# Side-chain changes in a minibinder against a Xanthocytophaga STAS/SEC14 domain-containing protein

Target sequence: MKTSKATSYGNMKLKFDTDNIVVYYDKVNQWLFVSCANQLTFIEARKGFGECLEFIEQNHCSRLIIDSYAIKYSPLLPEINRWLVNEWLPTANEQGLRYIAQLTPPEQEWRLFNANNSLVIPPTVQIELFTSLVNAVKWLYIQE

Starting minibinder: MMSRRRRRQIRAQLRRHIEEAREIVESGDPGQRLSADVLRYFAREAAEFGVELPEEVREALARAEA

All structures and outcomes were computed rather than measured, so every effect on binding is a prediction.

## 1. R44K and F49L

With R44K and F49L in the binder's second helix, predicted binding was greatly reduced. K44 exchanged arginine's hydrogen bond to target Y141 for a salt bridge with D26. The smaller L49 lost phenylalanine's packing on target M12 and Y24, which the new charge pair may not have offset.

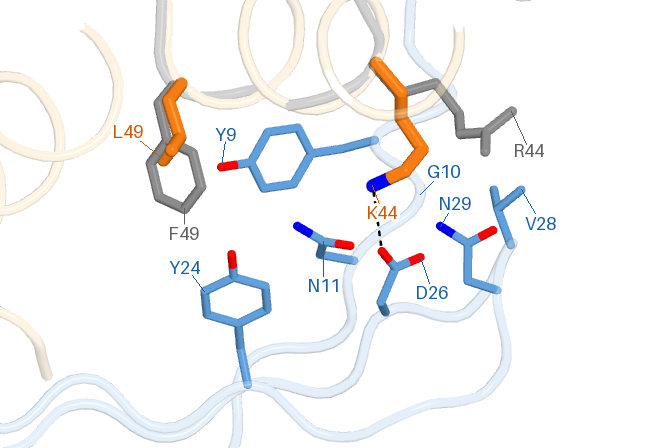
R44K and F49L near target Y24, D26 and V28, with old side chains gray, new ones orange and target residues blue. The close-ups each come from a single predicted structure, whose polar contacts are dashed; the text goes by what most predictions agree on, which may be fewer bonds.

## 2. R5Q and E45Q

R5Q in the first helix and E45Q in the second improved predicted binding, and both were carried forward. Q5 gave up a salt bridge to target D19, and Q45 a hydrogen bond to target Y24. However, the neutral amide at 45 also removed a negative charge beside target D26, plausibly relieving repulsion.

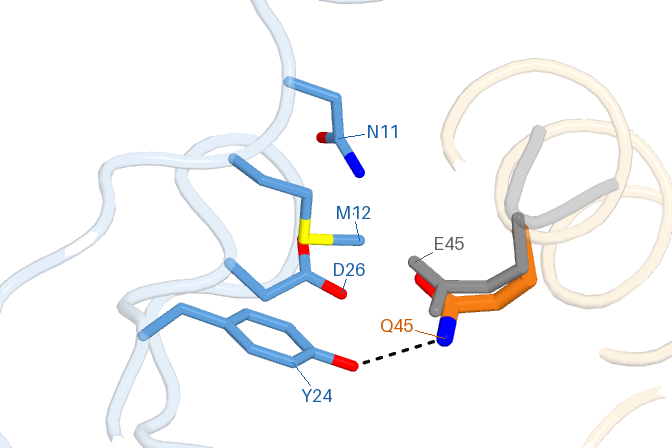
E45Q near target M12, Y24 and D26.

## 3. M2R and Q45F

The variant combining M2R, in the N-terminal loop, with Q45F ranked worse. R2 lost methionine's packing on target V22 and only grazed D19. F45 settled against target M12, F33 and L133, but binder Q9 lost a hydrogen bond to target N38. Either change could have been responsible.

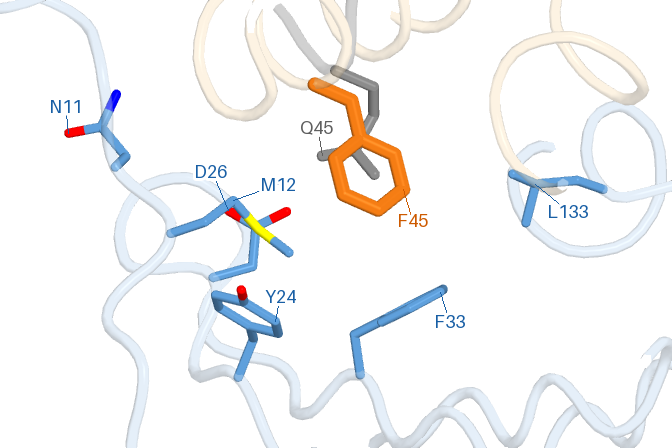
Q45F near target M12, F33 and L133.

## 4. V25I and Q45E

V25I and the reversion Q45E weakened the modelled interaction. Position 25, in the first helix, made no lasting contact with either side chain. E45 regained its hydrogen bond to target Y24 but again placed negative charge near D26, supporting the inference that repulsion outweighed that bond.

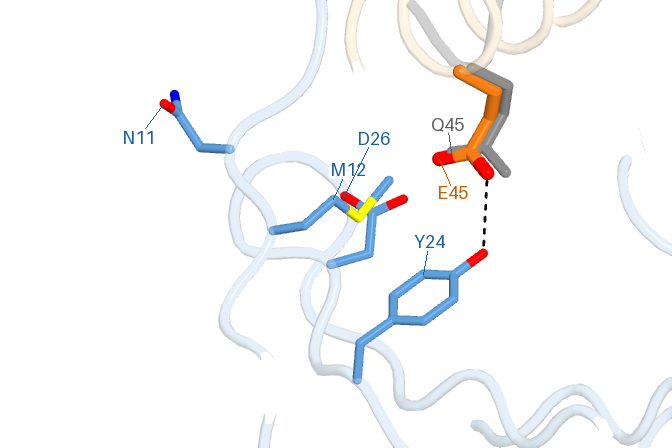
Q45E near target Y24 and D26.

## 5. H17N and F49M

Predicted affinity decreased sharply with H17N and F49M, and no reliable pose emerged. In the first helix, H17 had hydrogen-bonded to target D67 and packed on Y69 and L133, while binder F49 had rested on target Y24. Removing both rings may have cost too much packing.

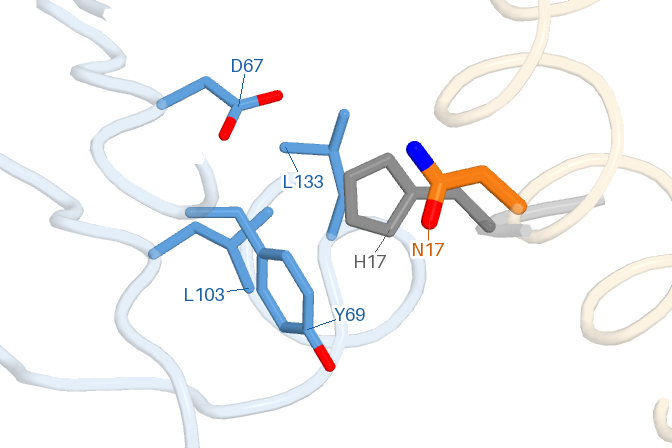
H17N near target D67, Y69 and L133.

## 6. R16M and E48N

R16M and E48N, one in each helix, strengthened the modelled interaction and joined the best design so far. Where arginine had made no stable contact, M16 laid its nonpolar chain on target Y69. N48 lost glutamate's packing on target Y9 but kept M12, and its amide hydrogen-bonded to the backbone and side chain of N11. Binder S3 also gained hydrogen bonds to target D19.

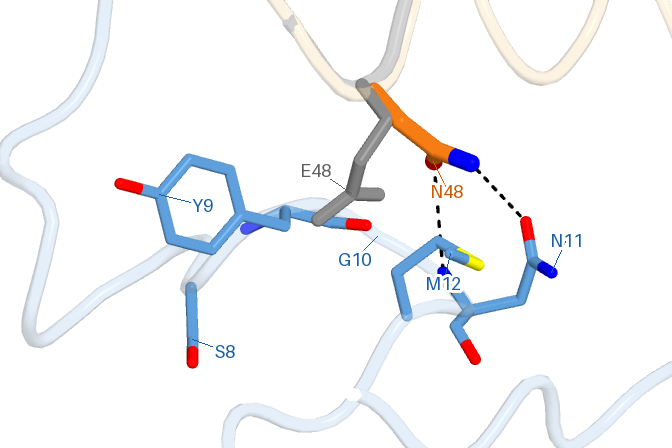
E48N near target Y9, N11 and M12.

## 7. M2I and V38I

Predicted binding was essentially unchanged by M2I and V38I, and neither was kept. I2 still packed on target D17 and V22, though without the backbone hydrogen bond to D17. In the second helix, I38 added target V137 to valine's contacts with K138 and Y141. Both positions appeared to tolerate a similar hydrophobic residue.

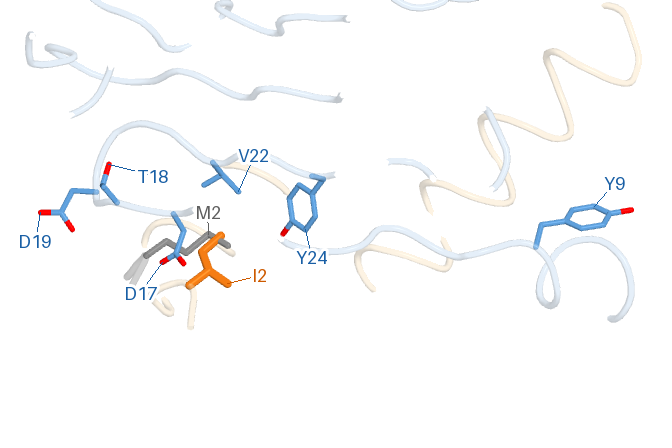
M2I near target D17 and V22.

## 8. Q9V and Y41W

Q9V in the first helix and Y41W in the second ranked far worse. V9 retained little of glutamine's packing on target A70. W41 kept tyrosine's contacts with target W31, V137 and Y141, added F33 and L133, and hydrogen-bonded to D26. Binder S3 and R6 lost hydrogen bonds to target D19, but the contacts did not readily explain so large a drop.

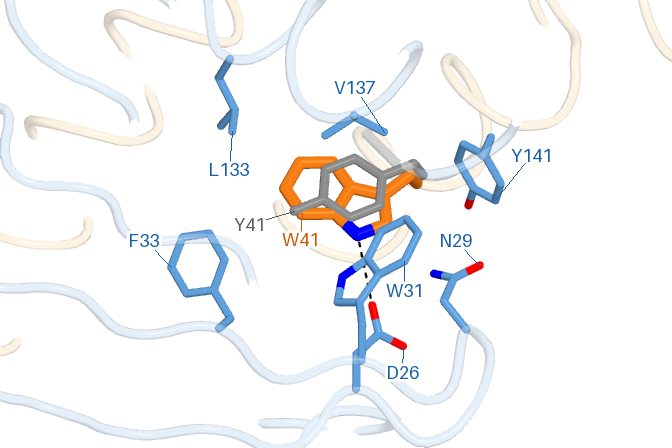
Y41W near target D26, W31, F33 and Y141.

## 9. M2F and R44N

Together, M2F and R44N were predicted to be harmful. F2 packed on target L14 and V22 but left D17, and the loop's hydrogen bonds to target D19 disappeared. The short N44 scarcely reached target V28, on which arginine had packed. Both losses may have contributed.

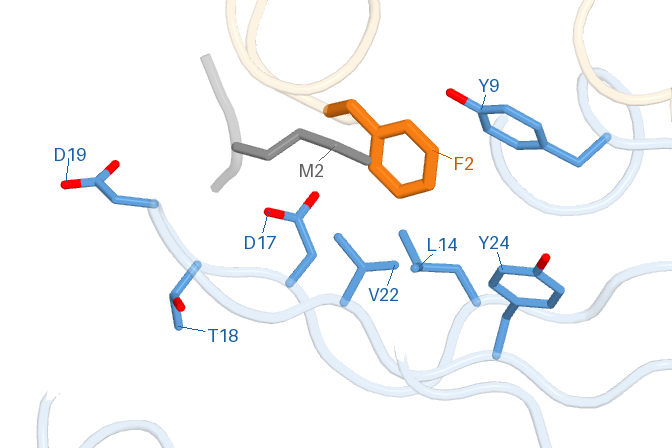
M2F near target L14, D17 and V22.

## 10. R6H and M16L

Predicted binding was reduced by R6H and M16L in the first helix. R6 had spanned target D19, S35 and A37. The shorter H6 bonded to the backbone of target T18 and D19 and packed on N20, I21 and V22, abandoning S35. L16 lost methionine's contact with target Y69, suggesting that reach mattered at both positions.

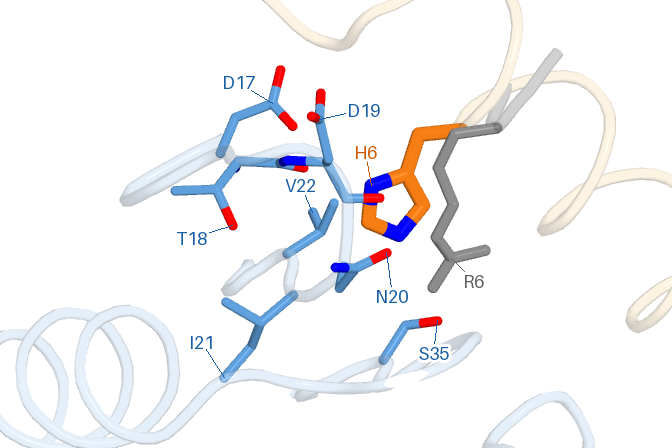
R6H near target T18, D19, V22 and S35.

## 11. M1R and R6Y

The modelled interaction became weaker with M1R and R6Y. At the N-terminus, R1 gained a backbone hydrogen bond to target D17, which methionine had only brushed. Y6 preserved the bonds to target S35 and packed broadly, but lost the bond to the D19 backbone. Arginine's positive charge may better suit this acidic neighbourhood.

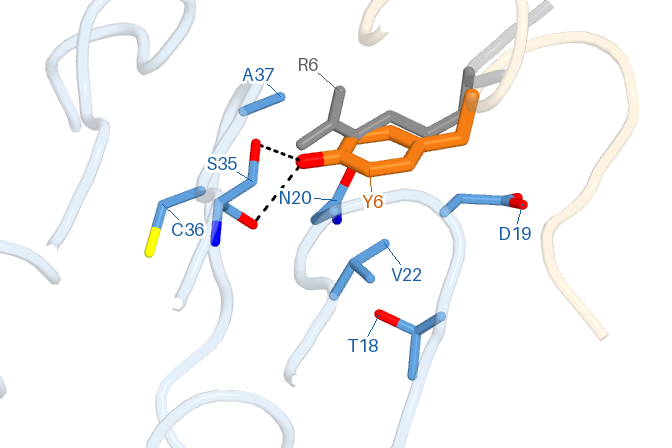
R6Y near target D19, S35 and A37.

## 12. R6T and N48H

R6T with N48H decreased predicted affinity. The small T6 bonded to the backbone of target T18 and touched V22, losing arginine's links to D19 and S35. H48 packed on target Y9 and M12 without asparagine's hydrogen bonds to N11. The new packing apparently did not replace these polar contacts.

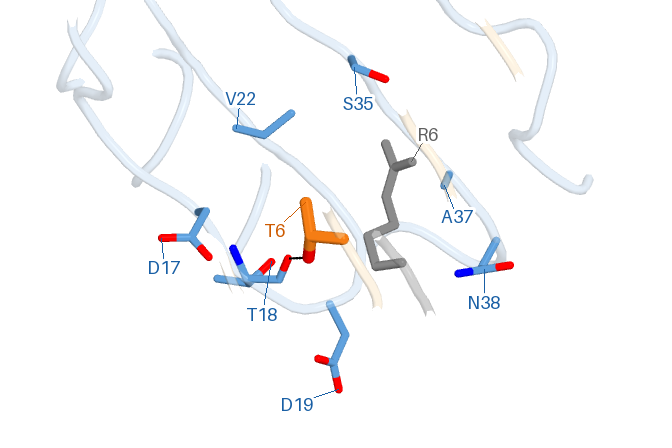
R6T near target T18, D19, V22 and S35.

## 13. M1H and Q13N

M1H and Q13N were predicted to be harmless but brought no gain, and were not retained. Like methionine, H1 made only glancing contact with target D17 and D19. In the first helix, N13 kept glutamine's hydrogen bond to target D67, so either amide seemed adequate.

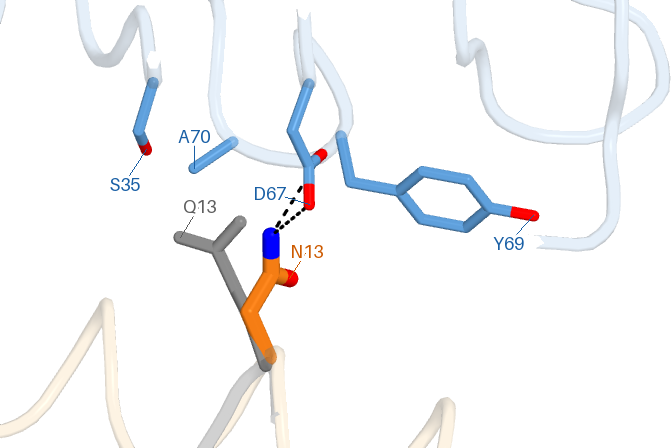
Q13N near target D67 and Y69.

## 14. H17F and E20H

H17F and E20H, a turn apart in the first helix, increased predicted affinity and were carried forward. F17 gave up the hydrogen bond to target D67, kept Y69, L103 and L133, and added S132. A nonpolar ring plausibly suited this largely hydrophobic patch. H20 preserved glutamate's hydrogen bond to target S132 and its packing on V134. The individual contributions were not separated.

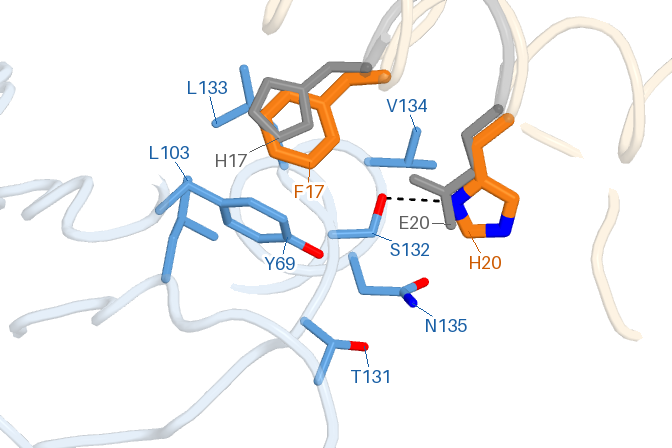
H17F and E20H near target Y69, L103, S132, L133 and V134.

## 15. F17L and D37F

F17L with D37F ranked far worse than the best design so far. No dependable pose was obtained, leaving the new contacts unknown. The changes removed the binder's ring from the target's Y69 and L133 patch and replaced the second-helix aspartate that had packed on target Y141.

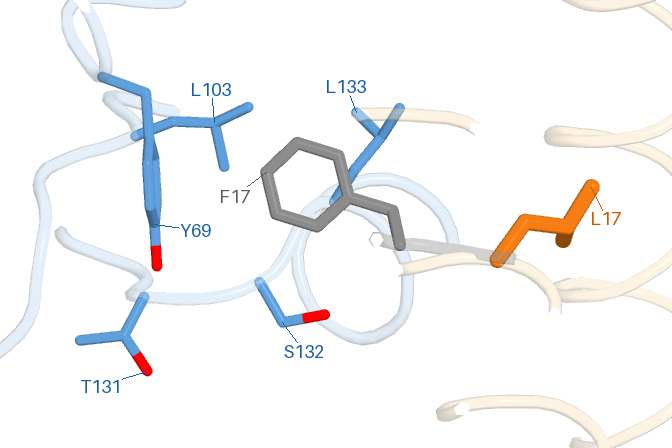
F17L, laid onto the earlier design's pose, near target Y69, L103 and L133.

## 16. F17S and H20L

F17S and H20L reduced predicted binding. Of phenylalanine's partners, the small S17 retained only target L133. L20 still packed on target V134 but could not hydrogen-bond to S132, and binder Q13 lost its bond to target D67. The patch was probably left underfilled.

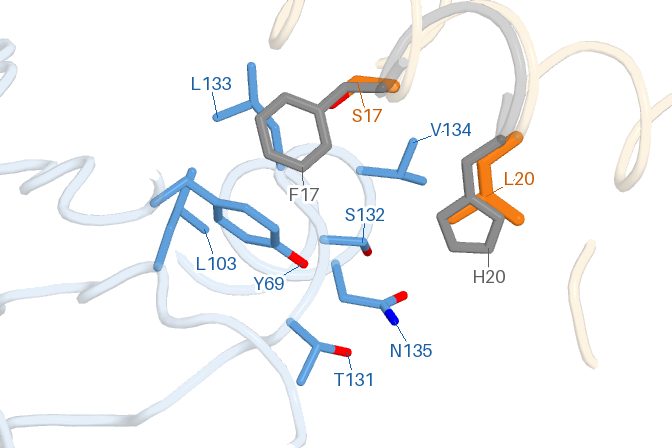
F17S and H20L near target S132, L133 and V134.

## 17. D37E and V38I

The modelled interaction became much weaker with D37E and V38I, and the binder could not be placed reliably. D37 had packed on target Y141, and V38 on target V137, K138 and Y141. Since V38I was tolerated in variant 7, the longer glutamate was the likelier cause, although the surrounding sequence had since changed.

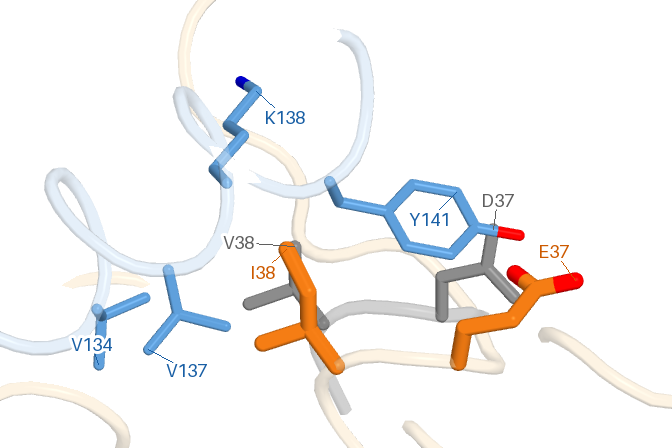
D37E and V38I near target V137, K138 and Y141.

## 18. A47F and N48Q

A47F and N48Q in the second helix were predicted to be very harmful, leaving the pose uncertain. A47 had made no persistent target contact, whereas N48 had bonded to target N11 and packed on M12. The added bulk or the longer amide may have disturbed this arrangement.

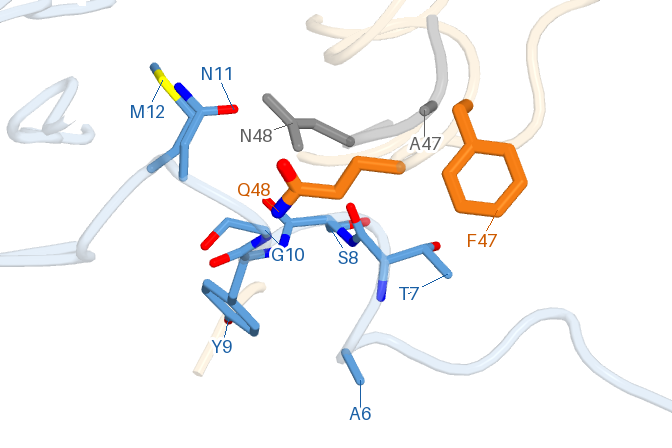
A47F and N48Q, laid onto the earlier design's pose, near target N11 and M12.

## 19. F17L and D37E

Combining F17L with D37E greatly decreased predicted affinity, again without a trustworthy pose. The original residues had packed on the target's Y69 patch and Y141, respectively. Every replacement of binder D37 had thus coincided with loss of the pose, whereas even serine at 17 had allowed one. This implicated position 37, although it was never changed alone.

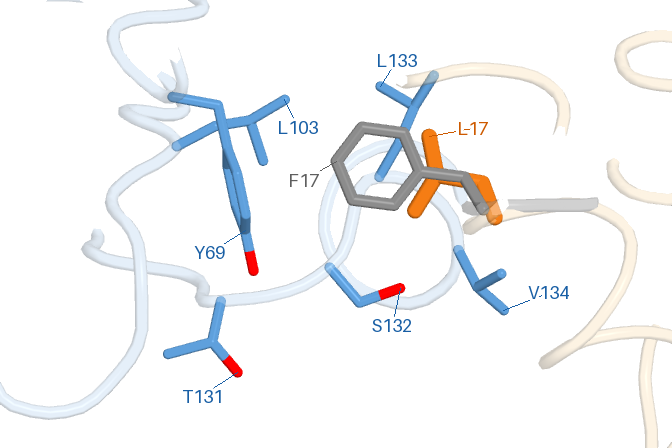
F17L, laid onto the earlier design's pose, near target Y69, S132 and L133.

## The best design and the target's preferences

Variant 14 was the best overall, carrying R5Q, R16M, H17F, E20H, E45Q and E48N. It ranked far better than the start, and its interface was predicted with confidence.

Final sequence: MMSRQRRRQIRAQLRMFIEHAREIVESGDPGQRLSADVLRYFARQAANFGVELPEEVREALARAEA

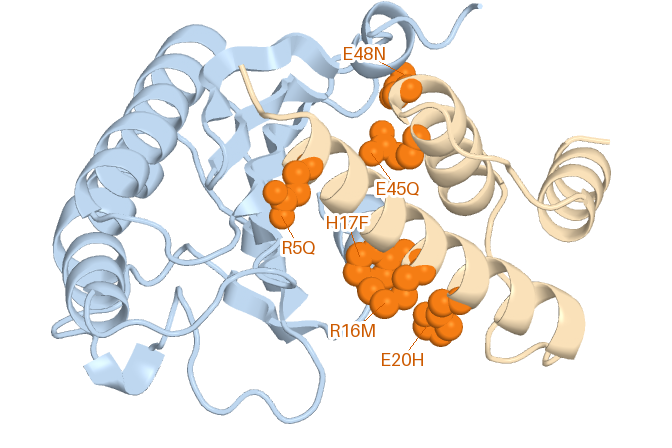
The final complex, with the target pale blue, the binder pale orange and side chains that differ from the start as orange spheres.

Because changes came in pairs, the preferences at single positions remained inferences. Along the binder's first helix, the predictions favored arginine at 6 for target D19 and S35, an amide at 13 for D67, and methionine at 16 against Y69. They also favored phenylalanine at 17 over target Y69, L103 and L133, with a hydrogen-bonding histidine at 20 beside S132.

In the second helix, binder V38, Y41 and F42 covered the target surface formed by W31, L133, V134, V137 and Y141. Around this core, the predictions favored aspartate at 37, arginine at 44 against target V28, neutral glutamine at 45, asparagine at 48 for target N11, and phenylalanine at 49 on target Y24.

The features to avoid were negative charge near target D26, loss of the rings at binder positions 17 and 49, and replacement of binder R6 or D37. Larger aromatic residues at 41 and 45 added contacts, but the variants carrying them ranked worse.